Student: A tryptophan stands out among the arginine-rich helices of this target, a DUF3560 domain-containing protein from an unclassified Deinococcus.

The target sequence: NMRKAVEEDKLADYWRGRALGAERRARQKSDPGVVRRRIGRLQEQLRVHERTLAQAPDNRYAQRWHEHLTLRIAFEEGRLASLNPEPFAPLTAYQKGDVVVHKRYGKCQVISVGRVNLKIRQLEGPTRGWEWAAPPHEVKPWTEPQPQPE

The starting minibinder, 74 residues long: SKEEYQDLAFKLLDYMIASDLDDDERDVLEELAFEIGEILGDPRQKIKDAIAVLEAQGNPAADEIIARLKRALS

Folding the sequences together gives this model.
Amino acid sequence: NMRKAVEEDKLADYWRGRALGAERRARQKSDPGVVRRRIGRLQEQLRVHERTLAQAPDNRYAQRWHEHLTLRIAFEEGRLASLNPEPFAPLTAYQKGDVVVHKRYGKCQVISVGRVNLKIRQLEGPTRGWEWAAPPHEVKPWTEPQPQPE
Amino acid sequence: SKEEYQDLAFKLLDYMIASDLDDDERDVLEELAFEIGEILGDPRQKIKDAIAVLEAQGNPAADEIIARLKRALS
């Protein structure tokens, strides 16, 4: 009797939680900022265990975490692509001196290429000369105007 | 002990793989498992948050995990 009542309470709580999760998922479904922040957190955690494995490659705890985080990051990167289908160039496509177009601030020059971000300087507008670190999804390679296919 | 905490982190990872979790539930449990295994700071609030997620989920497979987490708070 007590076991049955506990099982029924857990089933009711389970379905309530799924309903709340479904509503939350619907609200968060098209928010690439949430997904990007999650990926950043996961990558930071992955680096912790990569350092452990560099020192002790046979550490089973770190191996397990590395496997989990690698798969989770791949999943979230796929979700991000589906939410923001417009492609962007990887960091390896840029070098110091390149001109890029920032989605908000227009033409900028690449000052340096980091592991995660580009350091860029605004070339035009009221804040010309301002420098900051921008992720690669916020910029495009700048090219001189070209004829567009019809 | 460190081994005991790492075992609990593994059980949380096993549960997350076997369960149909939403994003918030997964984030809460994942962060707790990470914190427990790293022994970084005071995990009490994360433990409370994880218990709330697991109890709301209501899956009997989590009963041992919940009991161990509650014991850790005492």

Tutor: Every structure and binding effect here is computed rather than measured, and could be mistaken.

Student: What affinity change is expected from the binder mutations F34Y and G58R?

Tutor: A decrease. F34Y adds a hydroxyl to a ring in helix 2, and G58R puts a long, charged side chain in a loop. Neither design docks convincingly, so contacts can't explain it. The start remains the parent, the best design so far, on which mutations are made.

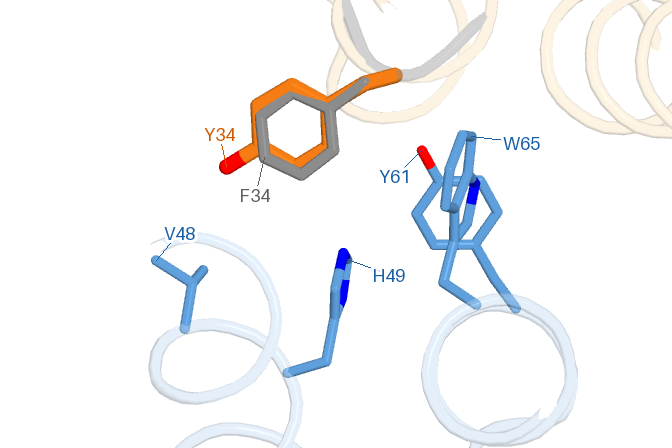
F34Y near target V48, H49, Y61 and W65, with the old side chain gray, the new one orange and target residues blue. Dashes in these pictures mark polar contacts in a single prediction; the discussion ignores those that don't recur across predictions.

Student: Suppose I claim D20Q binds better than the parent. Do you agree?

Tutor: I disagree; it's predicted to bind worse. A loop loses a negative charge, but without a reliable placement for either design, the cause is unclear.

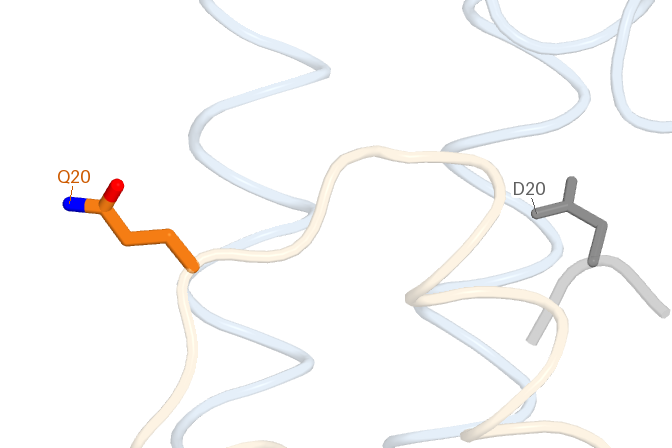
D20Q, with no target residue near enough to draw.

Student: Might Q6I, D23L, E30D and E31I together bind more poorly?

Tutor: Yes, poorer binding is expected. Three polar side chains in helices 1 and 2 turn hydrophobic, and E30 shortens. The docking stays uncertain, and no single mutation can be blamed.

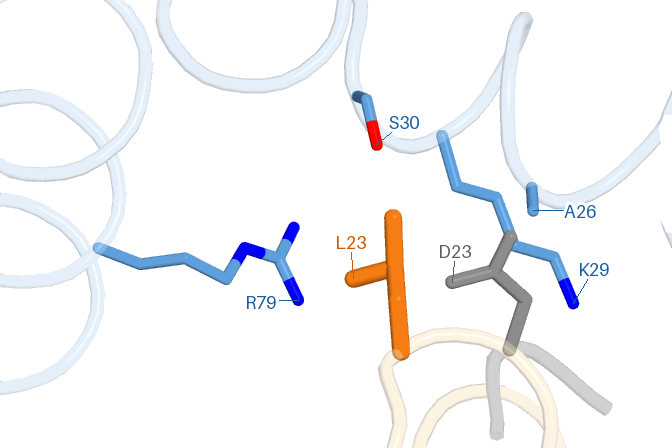
D23L near target A26, K29, S30 and R79.

Student: Frankly, is A9S bad news for binding?

Tutor: No, good news: predicted binding rises greatly. The binder now takes a definite position, where the new hydroxyl in helix 1 hydrogen-bonds to target W65. Alanine's methyl can't make that bond, which may help settle the helix. This becomes the parent.

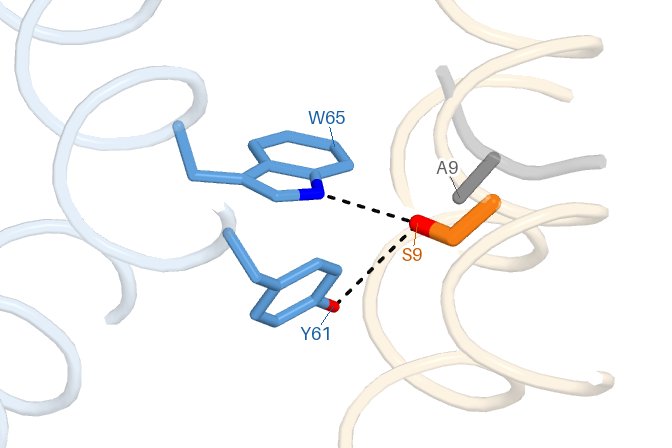
A9S beside target Y61 and W65.

Student: Is binding gained or reduced with A33R?

Tutor: Sharply reduced, in the prediction. The parent's A33, in helix 2, rests against target W65, and the mutant has no dependable placement. Arginine is probably too bulky and charged for a spot where a methyl meets a ring.

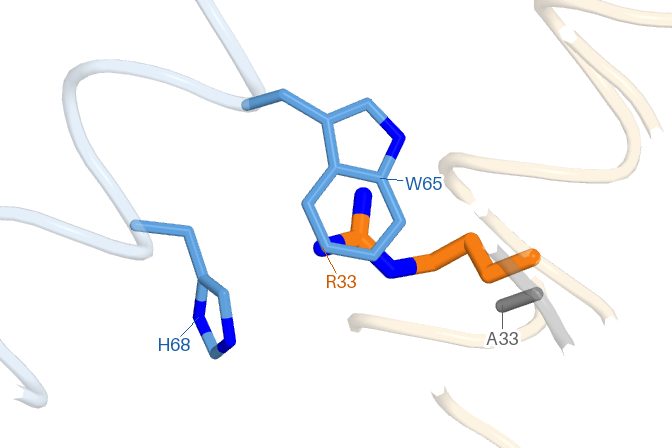
A33R beside target W65 and H68.

Student: Tell me if E30H with A33D compromises binding.

Tutor: Yes, modelled binding is badly compromised. Binder E30, in helix 2, forms salt bridges with target R41 and R72, hydrogen-bonds to H68 and lies against W65. Histidine gives up that negative charge, while A33D puts a charge beside the tryptophan. Either could explain why the docking becomes uncertain.

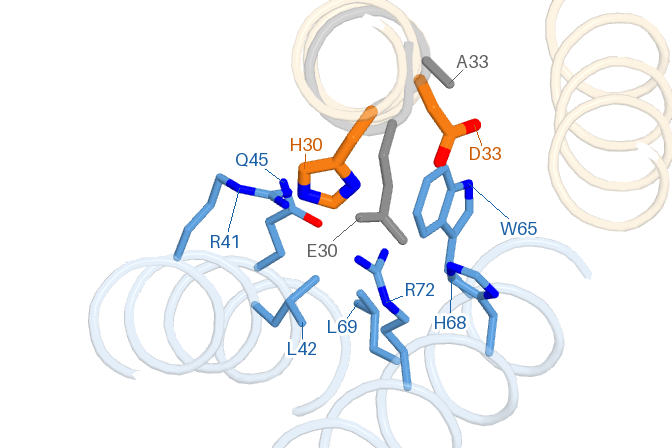
E30H and A33D among target R41, Q45, W65, H68 and R72.

Student: How should affinity change with D22S?

Tutor: A large decrease is predicted. Binder D22, in a loop, only grazes target R25, yet the serine design has no clear binding position. So slight a contact doesn't explain the loss.

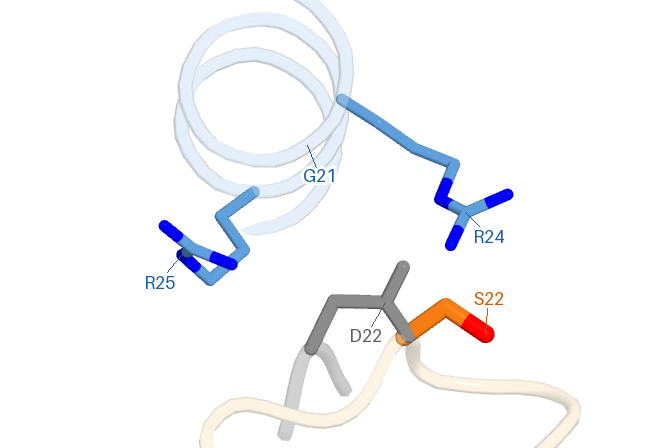
D22S near target G21, R24 and R25.

Student: Claim: D23W with F34I beats the parent. Agree or disagree?

Tutor: Disagree; computed binding is far worse. In helix 2, binder D23 leans on target R38 and forms a salt bridge with R79, while binder F34 nestles against target Q45, V48, H49 and W65. The mutant can't be placed reliably. Losing the charge, the broad ring or both may be responsible.

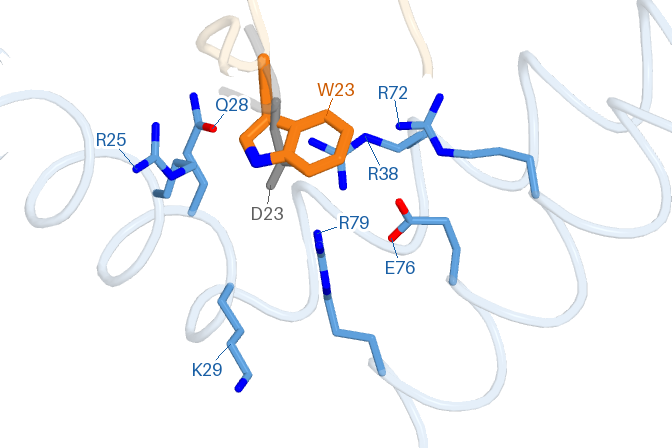
D23W among target R25, R38, R72, E76 and R79.

Student: Would D23S be expected to bind more poorly?

Tutor: Yes, poorer binding is expected. Serine keeps the contact with target R38 and hydrogen-bonds to E76 and R79, with a backbone hydrogen bond to R72. It removes a like charge near target E76, but also the R79 salt bridge.

The binder shifts, too. Its F10, M16 and I17 gain contacts with target R64, H68 and L71, respectively, while its Q6 and D27 stop resting on target Y61 and R38, and its S9 loses the bond to W65. The losses apparently outweigh the gains.

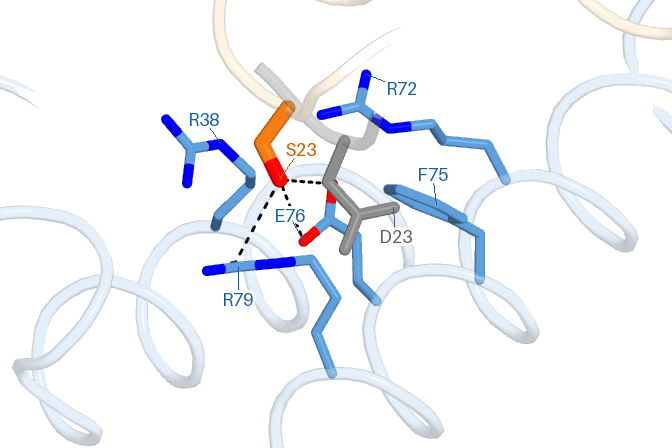
D23S among target R38, R72, E76 and R79.

Student: Is D23N bad news?

Tutor: Yes, predicted binding suffers heavily, and the docking becomes doubtful. Asparagine is about aspartate's size but can't form the salt bridge with target R79, which suggests that charge matters here.

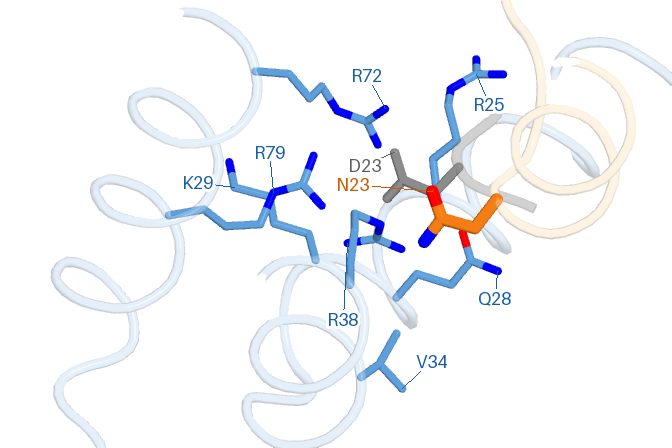
D23N among target R25, R38, R72 and R79.

Student: Does G37I raise or reduce binding?

Tutor: It's predicted to reduce it greatly. Binder G37, in helix 2, just brushes target Y61. With isoleucine no convincing complex emerges, perhaps because a branched side chain has no room.

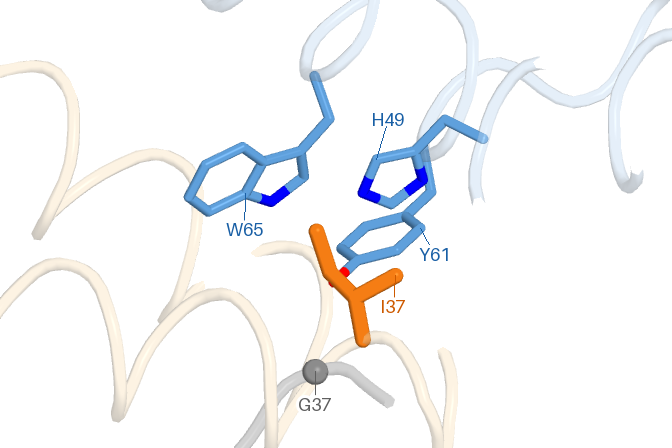
G37I near target H49, Y61 and W65.

Student: Tell me whether Q6M compromises binding.

Tutor: Yes, severely, by the prediction. Binder Q6, in helix 1, lies against target Y61, while the methionine design has no settled position. Methionine can also sit against a ring, so that contact offers little explanation.

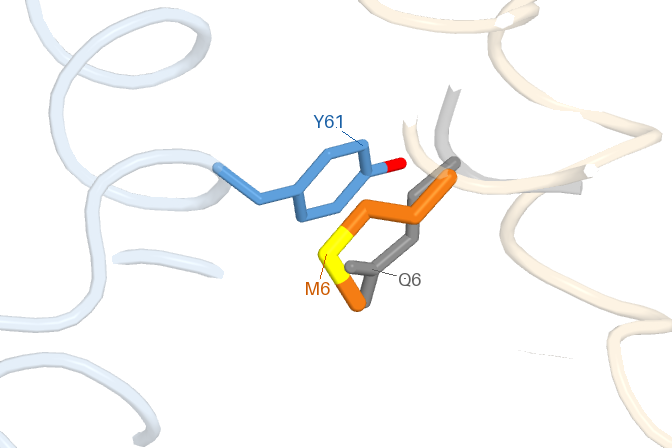
Q6M beside target Y61.

Student: What's the expected affinity change for S9A with E31Q?

Tutor: An increase. Binder position 9 trades its hydrogen bond to target W65 for packing against Y61. In helix 2, Q31 hydrogen-bonds to target Q45, as E31 does. This design is simply the start plus E31Q, so that mutation accounts for its advantage over the start. A neutral amide may suit the spot better, though the contacts don't show why. This is the new parent.

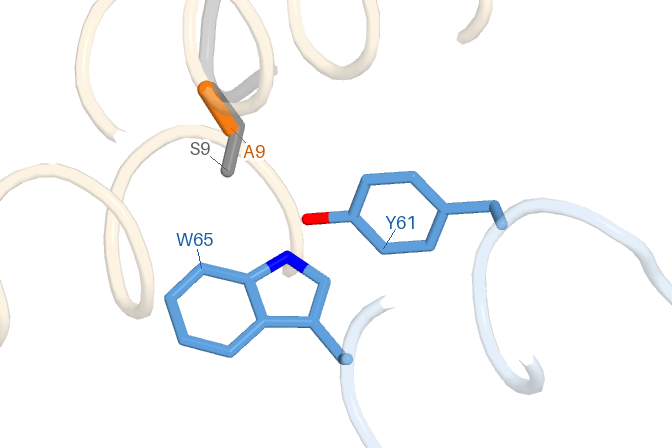
S9A beside target Y61 and W65.

Student: Say I claim D22T binds better than this parent. Agreed?

Tutor: No; predicted binding is about equal. Neither side chain holds a lasting target contact from this loop, which may explain the tolerance. The parent keeps D22.

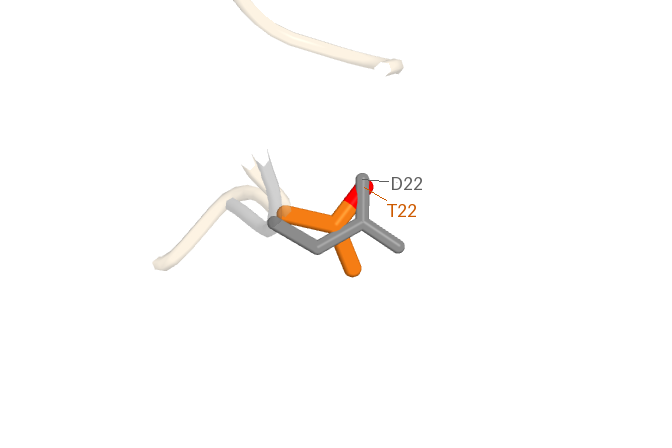
D22T, with no target residue within drawing distance.

Student: Might E30I bind more poorly?

Tutor: Yes, far poorer binding is expected. In this parent, E30 hydrogen-bonds to target H68 and pairs with R72's positive charge. Isoleucine's side chain can do neither, plausibly why the design loses its defined position.

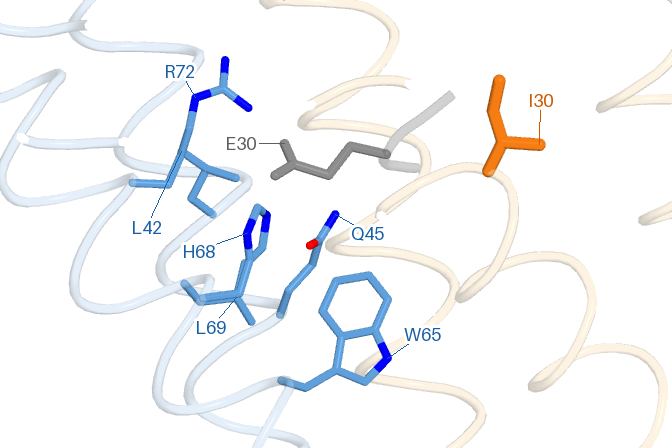
E30I among target L42, W65, H68, L69 and R72.

Student: Is combining A9S, F10L, I39Q and I65V bad news?

Tutor: No, good news: modelled binding rises. Binder S9 swaps packing against target Y61 for the hydrogen bond to W65, and its neighbor L10 rests on target Y61 and R64, as F10 does. Binder positions 39, in a loop, and 65, in helix 4, make no persistent target contact before or after.

Elsewhere, binder D22 and D24 gain salt bridges to target R25 and R24, respectively. Binder I17 leaves target L11 and Y14, and binder R26 is no longer near the like charge of target R18. Better charge pairing may contribute, but no single mutation can take credit. All four are kept.

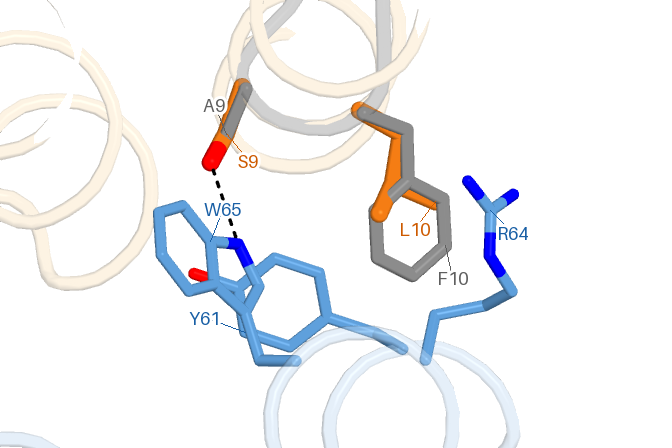
F10L and A9S beside target Y61, R64 and W65.

Student: Which design is best overall?

Tutor: That last one, predicted to bind far better than the start, with a confidently modelled interface. It carries A9S, F10L, E31Q, I39Q and I65V.

Its sequence: SKEEYQDLSLKLLDYMIASDLDDDERDVLEQLAFEIGEQLGDPRQKIKDAIAVLEAQGNPAADEVIARLKRALS

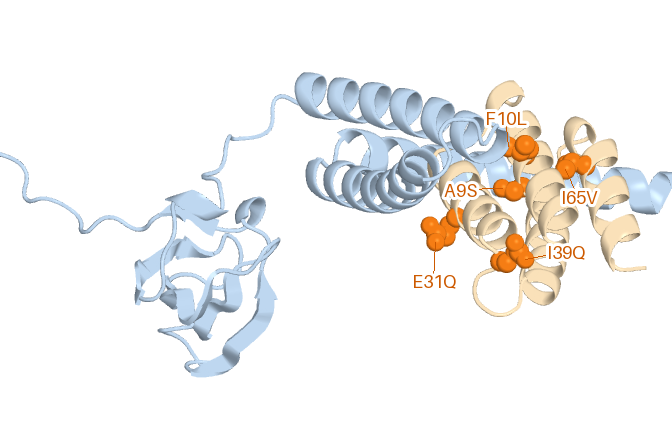
The whole final complex, with the target pale blue, the binder pale orange and side chains that differ from the start as orange spheres.

Student: So what does this target want from a binder?

Tutor: The predictions favor acidic side chains facing its arginines. Binder D23 pairs with target R79, and E30 with R72, and single replacements support both. Binder D14, D22, D24 and D27 add further salt bridges. Opposite target Q45, however, neutral Q31 is favored over glutamate.

Around target W65 and Y61, they favor a close fit: hydrophobic L10, L13 and F34 on the binder, small A33 and G37, glutamine at 6, and a small residue at 9, where serine offers a hydrogen bond. They argue against removing the charge at 23 or 30, adding bulk at 33 or 37, and using methionine at 6 or serine at 22.